The binder in this study covered a mixed surface on the specificity domain of a bacterial type I restriction-modification system. That surface took in a helix bearing both greasy and charged side chains, the adjoining strands, and a stretch near the target's N-terminus. The binder was a helical miniprotein of 65 residues.

Target sequence: MERCKISKKITYIDIHSSRLESDILPLLKNEVFHVTSVENLCQILKDGKVISNADKKFKYSYSQSENSYGRKRGYICLFDLRNKEEDIIYDTLDKYYFLHPTQFQNKVVYLILKKELYCNLIENGAARTEVGYREVYIPYTEVWCPDEILLENIKKIIITRIYQ

Starting binder: MTENEKEREEAVLEIIKELFEFYAERINEEGEPLTLEELFEKFYKSQFKDYKSDKDLFKKYFGLS

Backbone model:
Amino acid sequence: MERCKISKKITYIDIHSSRLESDILPLLKNEVFHVTSVENLCQILKDGKVISNADKKFKYSYSQSENSYGRKRGYICLFDLRNKEEDIIYDTLDKYYFLHPTQFQNKVVYLILKKELYCNLIENGAARTEVGYREVYIPYTEVWCPDEILLENIKKIIITRIYQ
Amino acid sequence: MTENEKEREEAVLEIIKELFEFYAERINEEGEPLTLEELFEKFYKSQFKDYKSDKDLFKKYFGLS
């Protein structure tokens, strides 16, 4: 099986800030993805893999992110829009900073996972069962990878450039 | 350095180039225009302030040094 060059996985999309949801959502629907900065993407490319980073720039508006399920356990945090109702998807987009470009200096990166990695993920329901009602905020669309993610398991990298 | 590592480094340089070009196209404003080097410094400070990399290599890649 031939290895795909990393440059062929990268797509740039210029998006006006007023059209973020309408332009981004179709690209992410039914996918599992990691959201990060361009700076972190450059480090990921140098490393050849995604690793957990507790000081990442993913600050959720509602969460005390240091106490999140994934960060406490050193997992890689991912968003899962597979088979989600639209109200759940829009609630996610409304609550999470990955659509608020000031956190990413108007450049948000989406790393879309290959399906082959799905069996390695800790599913949202499993996490909720583990912790019950007593602990940490768990977003309904979040899933986690307990292991590093090699670039070969990323099928697409979307670099959004957001303008006003 | 392996071919895979070389490809990844080239991808990083190309990403920074593409983002710098996008930034430069949108920063032209009233007043005295910035030099390309001044634009790059402003860009790098805003986007890559914590990236532990050899900034001089990027400047050389862009023809600024």

All structures were computed, and so was every verdict on whether a swap strengthened, weakened or maintained binding; nothing was measured.

At the start, the binder's first helix lay across the target, with V12 and I15 against a hydrophobic patch formed by target I10, L41, C42, L45 and I159. A binder loop running from F48 through Y51 followed the target helix around E39. Each round applied one or more swaps to the running best, initially the starting binder, and was compared with it.

## Round 1: Y51N

With Y51N, the modelled interface was essentially unchanged. The binder's loop tyrosine had rested against target E39, C42 and K46 and made a backbone hydrogen bond to E39, whereas asparagine kept no lasting contact. Other contacts shifted, with binder I16 reaching target C42 and binder F48 leaving target V38. The ring appeared dispensable despite the surface it covered, but the swap offered no advantage and was not kept.

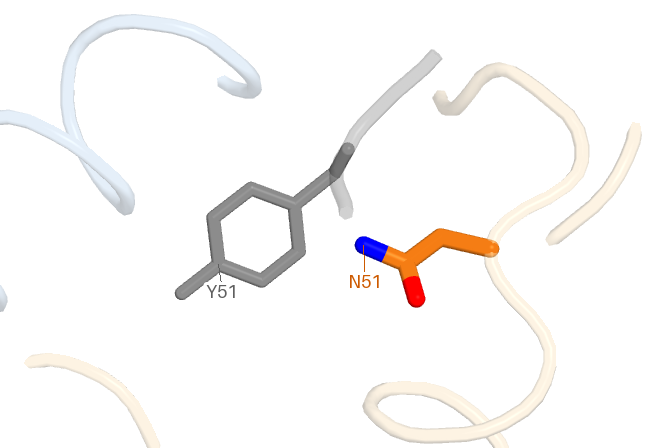
Y51N, with the old binder laid onto the new pose and the old side chain in gray and the new in orange; target residues are blue in these close-ups, but none was near enough to draw here. In every panel, a dashed line is a polar contact in that particular model; the text counts only contacts that most of the models share.

## Round 2: F22D

F22D outperformed the starting binder in silico. Phenylalanine on the first helix had leaned against target R161; aspartate preserved that contact and added a salt bridge. A carboxylate is a natural partner for arginine, and the pairing probably outweighed the cost of approaching the target's acidic D14. Farther along the helix, binder R8 and A11 settled against target I6, and binder E14 gained a hydrogen bond to target S7. This design became the running best.

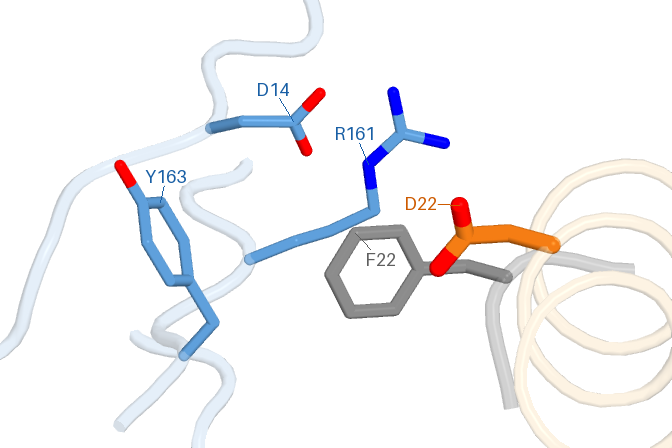
F22D beside target D14, R161 and Y163.

## Round 3: E7F

The modelled interface deteriorated with E7F. The glutamate, early in the binder's first helix, had touched target C4, while phenylalanine lay against target R3. Binder R8 also lost its hydrogen bond to the backbone of target K46. With R3 and K5 nearby, this edge of the target was positively charged and plausibly suited an acid better than a hydrophobic ring. Glutamate stayed.

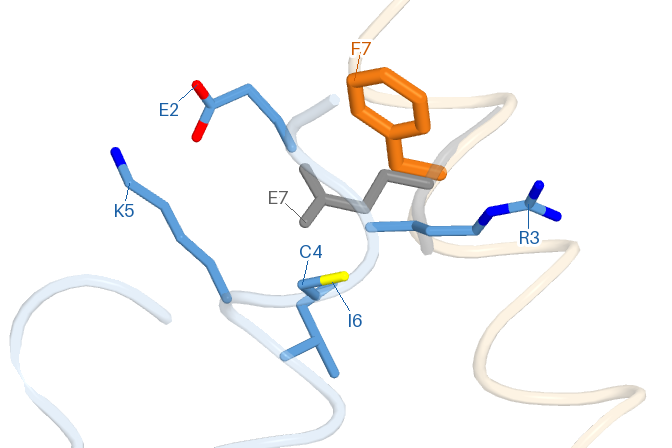
E7F with the target segment from E2 to I6.

## Round 4: E7W

E7W underperformed the running best by a wide margin in silico. Like phenylalanine, tryptophan traded target C4 for R3 and cost binder R8 its hydrogen bond to the target K46 backbone. This time binder R8 and A11 also came away from target I6. The larger ring may have disturbed the seating of this end of the helix, in addition to removing the charge. It was discarded.

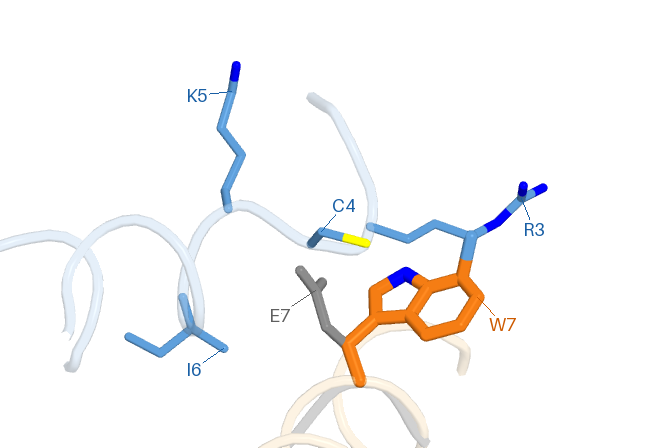
E7W next to target R3, C4, K5 and I6.

## Round 5: E14D

Shortening the binder's acid with E14D made no appreciable difference to the modelled interface. Aspartate retained glutamate's hydrogen bond to target S7 and added a salt bridge to target R3. Exposed ion pairs compete with water and often contribute little, which may be why the extra contact brought no benefit. The running best kept E14.

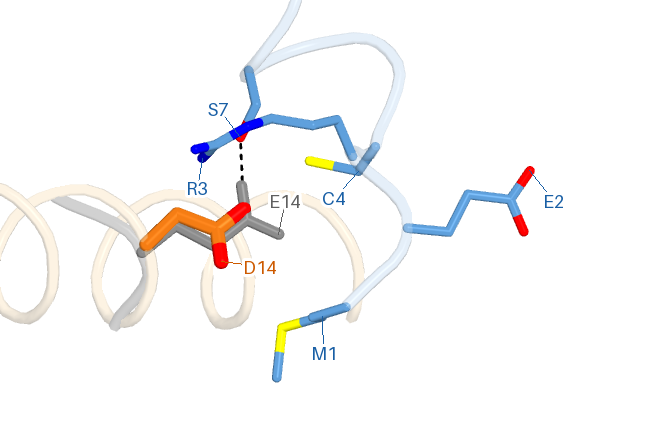
E14D near target R3, C4 and S7.

## Round 6: Y51P

Y51P performed on a par with the running best in silico. Proline gave up the tyrosine's contacts with target E39, C42, Q43 and K46, along with the backbone hydrogen bond to E39. Binder Q47 also lost a hydrogen bond to target K107, and binder F48 again left target V38. A second, very different replacement had been tolerated, suggesting that the loop did not depend on this ring. The swap was not carried forward.

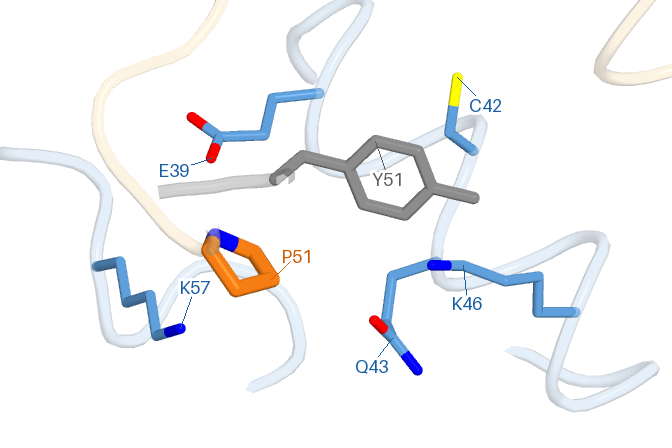
Y51P facing target E39, C42, Q43 and K46.

## Round 7: E7M+E18M+D22E+D50G

Under E7M+E18M+D22E+D50G, the modelled interface deteriorated sharply. On the binder's first helix, M7 only grazed target K5, I6 and S7, while M18 still met target Y12 and R161 but could not keep glutamate's salt bridge to the arginine. Binder E22 paired with target K107 instead of R161, and G50 in the loop lost the backbone hydrogen bond to target E39.

Target R161 was thus left without its acidic partners, a plausible cause of the decline. No single swap could be blamed, however, and none was kept.

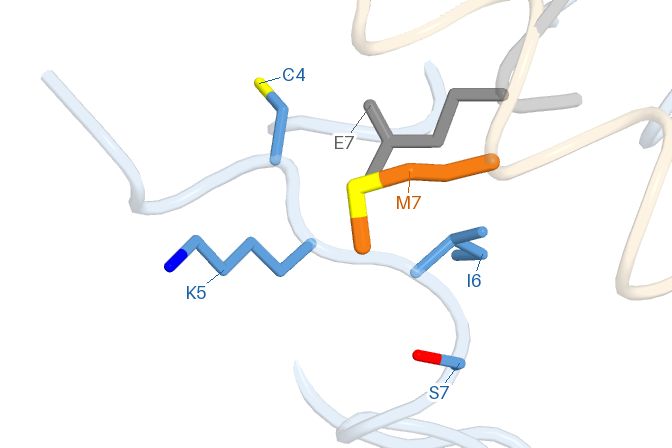
The E7M swap from this set, with target C4, K5, I6 and S7.

## Round 8: F48H

F48H fell far short of the running best in silico. The binder's phenylalanine had nestled against target V38, E39 and C42. With histidine, the complex could not be placed with confidence, so no new contacts could be trusted. Histidine is smaller and more polar, and the result suggested that the loop needed a substantial hydrophobic anchor here. Phenylalanine was retained.

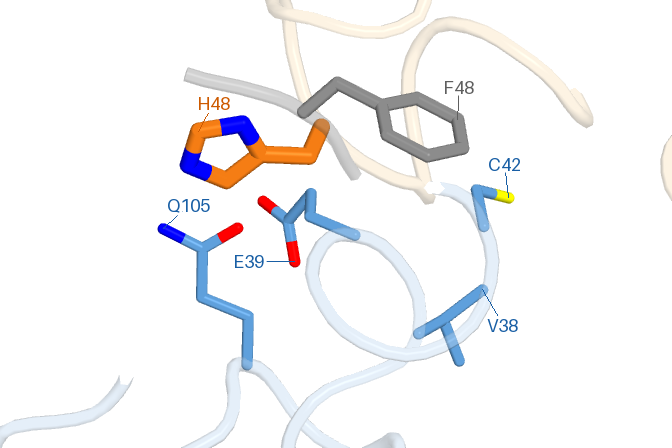
F48H with target V38, E39, C42 and Q105.

## Round 9: D54N

The modelled interface held level after D54N. Aspartate in the binder's loop had formed a salt bridge with target K46, whereas neutral asparagine found no regular partner. Binder Y51 lost its backbone hydrogen bond to target E39, but binder D50 also escaped the unfavorable closeness of that glutamate. Either these changes offset one another or the peripheral bridge was worth little. The running best stood.

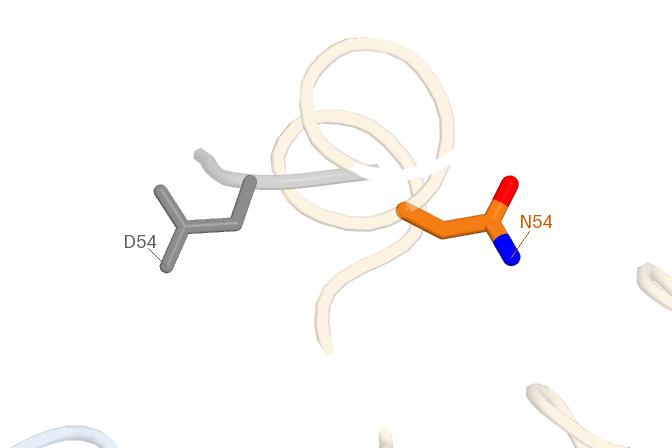
D54N, with the old binder laid onto the new pose and no target residue near enough to draw.

## Round 10: Q47W

Q47W underperformed in silico. Glutamine, on the binder's second helix, had lain against target K107 and hydrogen-bonded to it. Tryptophan spread across target V38, K107 and R161 but lost that bond. Meanwhile binder L19 parted from target K107, and binder Y51 lost both its contact with target K46 and its backbone bond to target E39. The ring seemed to gain surface at the expense of its neighbors, and it was rejected.

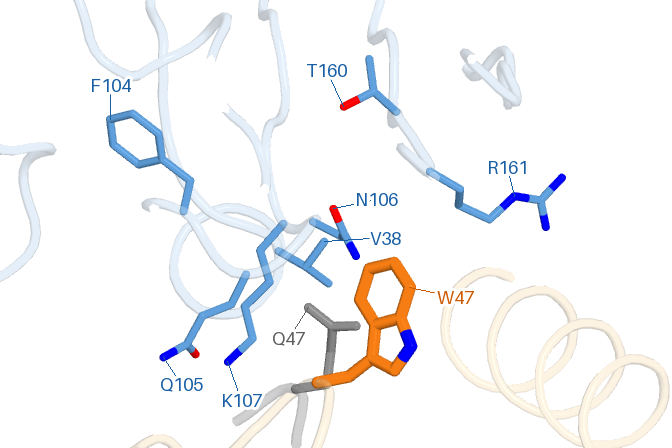
Q47W among target V38, Q105, K107 and R161.

## Round 11: D22N

A large deterioration of the modelled interface followed D22N. Asparagine has nearly the shape of aspartate but no charge, and it merely brushed target R161 where the acid had formed a salt bridge. The contacts with target I6 and S7 gained in round 2 disappeared as well. This close comparison pointed to charge as a main contribution of binder D22, which stayed in place.

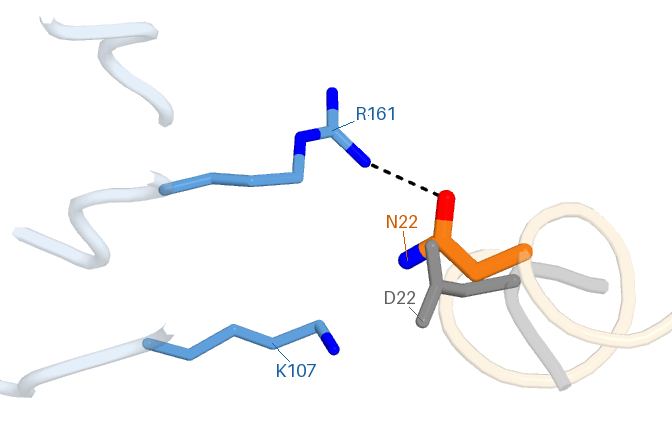
D22N near target K107 and R161, with the old binder laid onto the new pose.

## Round 12: E14D+L19M+F48L+Y51M

The combination E14D+L19M+F48L+Y51M underperformed the running best in silico. Binder D14 no longer hydrogen-bonded to target S7, and binder M19 kept target V38 and K107 but lost Y12 and R161. In the binder's loop, L48 made only glancing contact with target E39, while M51 reached only target E39 and C42. Binder E7 gained a salt bridge to target R3, but binder D22 lost its bridge to target R161.

E14D alone had been neutral. The weakened anchor at position 48 and the broken D22 bridge were reasonable suspects, though neither was isolated here. The set was dropped.

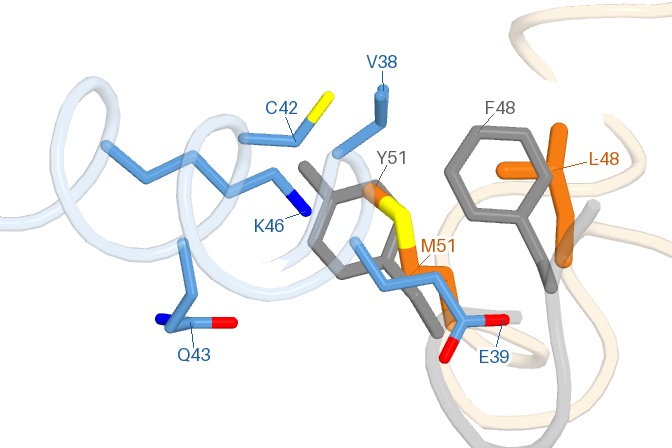
Y51M and F48L from this set, against target V38, E39, C42, Q43 and K46.

## Round 13: Y61I

With Y61I, the modelled interface improved. Position 61 lay on the binder's third helix, and neither tyrosine nor isoleucine made a persistent contact with the target. Binder S53 took over from binder Y51 in touching target K46, but that small exchange did not explain the gain. An indirect effect on the binder's own fold was possible. The design, now carrying F22D+Y61I, became the running best.

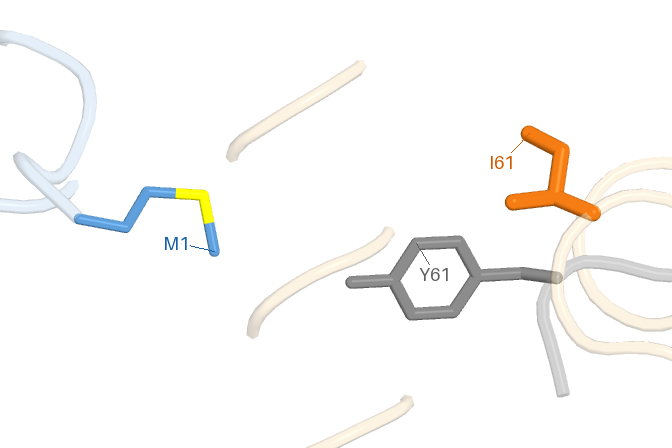
Y61I with target M1.

## Round 14: Y51F

Removing a hydroxyl by Y51F made the modelled interface deteriorate. Phenylalanine preserved the backbone hydrogen bond to target E39 and the contacts with target E39, C42 and Q43, and it also reached target K46. These contacts did not account for the decline. Since asparagine and proline had been tolerated in earlier backgrounds, a wholly nonpolar ring may have been a poor match for this polar rim. Tyrosine remained.

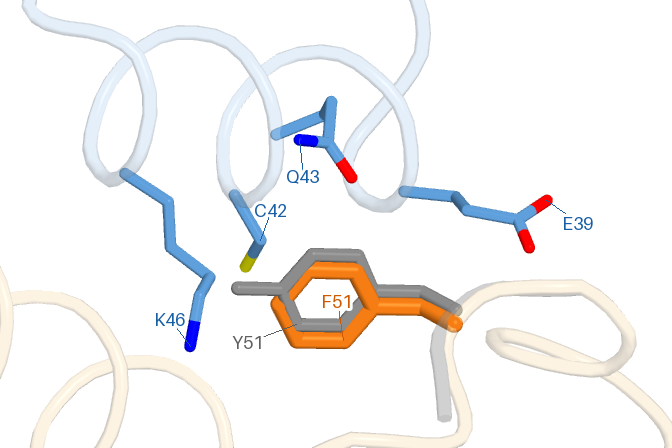
Y51F alongside target E39, C42, Q43 and K46.

## Round 15: E7D+D22E+Q47K+D50E

In silico, E7D+D22E+Q47K+D50E underperformed badly. Binder D7 engaged target K5, I6 and S7 more closely than glutamate had, including through hydrogen bonds, and binder E22 formed salt bridges to both target K107 and R161. Against that, binder K47 left target K107 for a hydrogen bond to target Q105, and binder E50 lost the backbone bond to target E39. Binder I15 shifted from target I10 to C42, and binder R26 lost a salt bridge to target D14.

New polar contacts evidently did not guarantee a better prediction. This set shared D22E and the loss of D50 with round 7, but neither change was tested alone. All of these swaps were discarded.

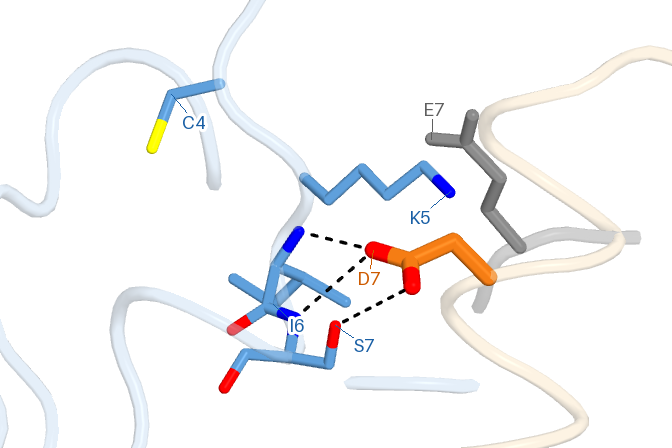
The E7D swap from this set, beside target C4, K5, I6 and S7.

## Round 16: Q47H

The modelled interface deteriorated after Q47H. Histidine kept glutamine's contact with target K107 and even added a hydrogen bond to it, while binder Y51 displaced binder S53 at target K46. The contacts offered no clear reason for the loss. Taken with the tryptophan result, it hinted that a flexible amide fitted this spot better than a rigid ring. Glutamine was kept.

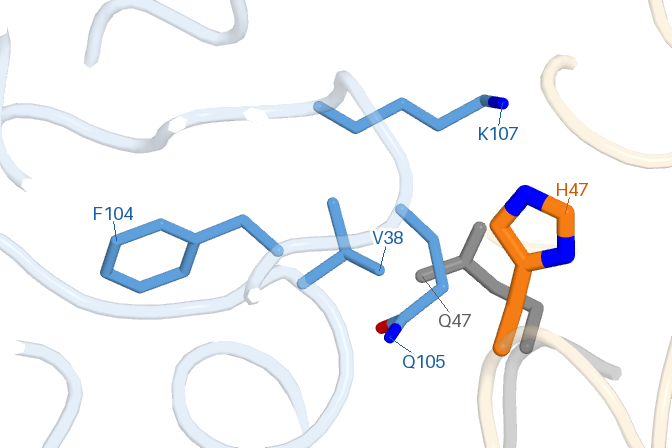
Q47H near target V38, F104, Q105 and K107.

## Round 17: V12I+L19S+S46Q+S53E

V12I+L19S+S46Q+S53E outperformed the running best in silico. On the binder's first helix, I12 kept valine's contacts with target C42 and L45 and extended to target K46. Binder S19 only skimmed target V38 and K107, giving up leucine's broader coverage. Binder Q46 had no stable partner where serine had grazed target Q105, and binder E53 lay against target K46 as serine had, now with a complementary charge.

Binder D22 also gained a salt bridge to target K107 while lifting off target R161, and binder R26 reached target N106. Fuller hydrophobic contact and better charge matching may both have helped, but the credit belonged to the set as a whole, which was kept.

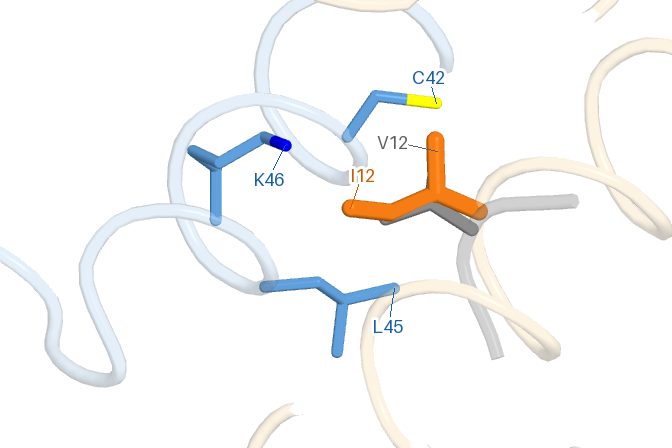
The V12I swap from this set, against target C42, L45 and K46.

## What the target wanted

The best design overall came from round 17 and carried V12I+L19S+F22D+S46Q+S53E+Y61I. It far outperformed the starting binder in silico, and its interface was predicted with confidence.

Final binder: MTENEKEREEAILEIIKESFEDYAERINEEGEPLTLEELFEKFYKQQFKDYKEDKDLFKKIFGLS

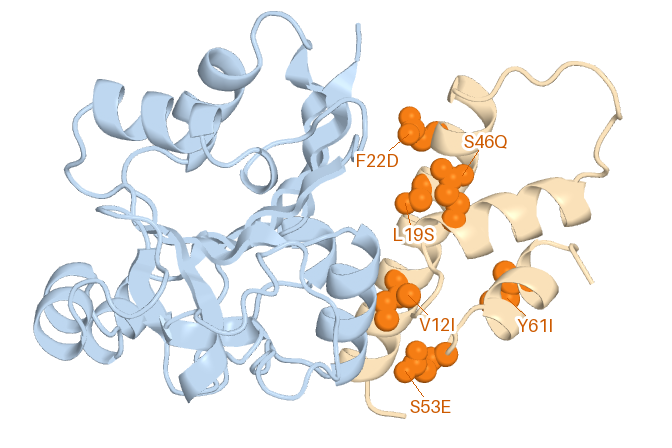
The final complex, with the target in pale blue, the binder in pale orange and the side chains that differ from the start as orange spheres.

The predictions favored a hydrophobic center bordered by well-placed charges. Binder I12 and I15 supplied aliphatic side chains for target L41, C42, L45 and I159, with binder R8 bonded to the target L45 backbone, although none of these positions was varied alone. Phenylalanine at binder position 48, covering target V38, E39 and C42, appeared to anchor the loop, whose backbone hydrogen-bonded to E39.

At the basic edges, the predictions favored aspartate at binder position 22, facing target K107 and R161, and glutamate at position 7, facing target R3 and K5. They also preferred glutamine at binder position 47 and, for reasons the contacts left open, isoleucine over tyrosine at 61. Binder positions 14, 51 and 54 tolerated some substitutions.

The swaps to avoid, by these predictions, were large aromatics at binder position 7, rings at 47, histidine at 48, phenylalanine at 51 and neutralizing the acid at 22. Additional contacts alone were a poor guide to predicted binding.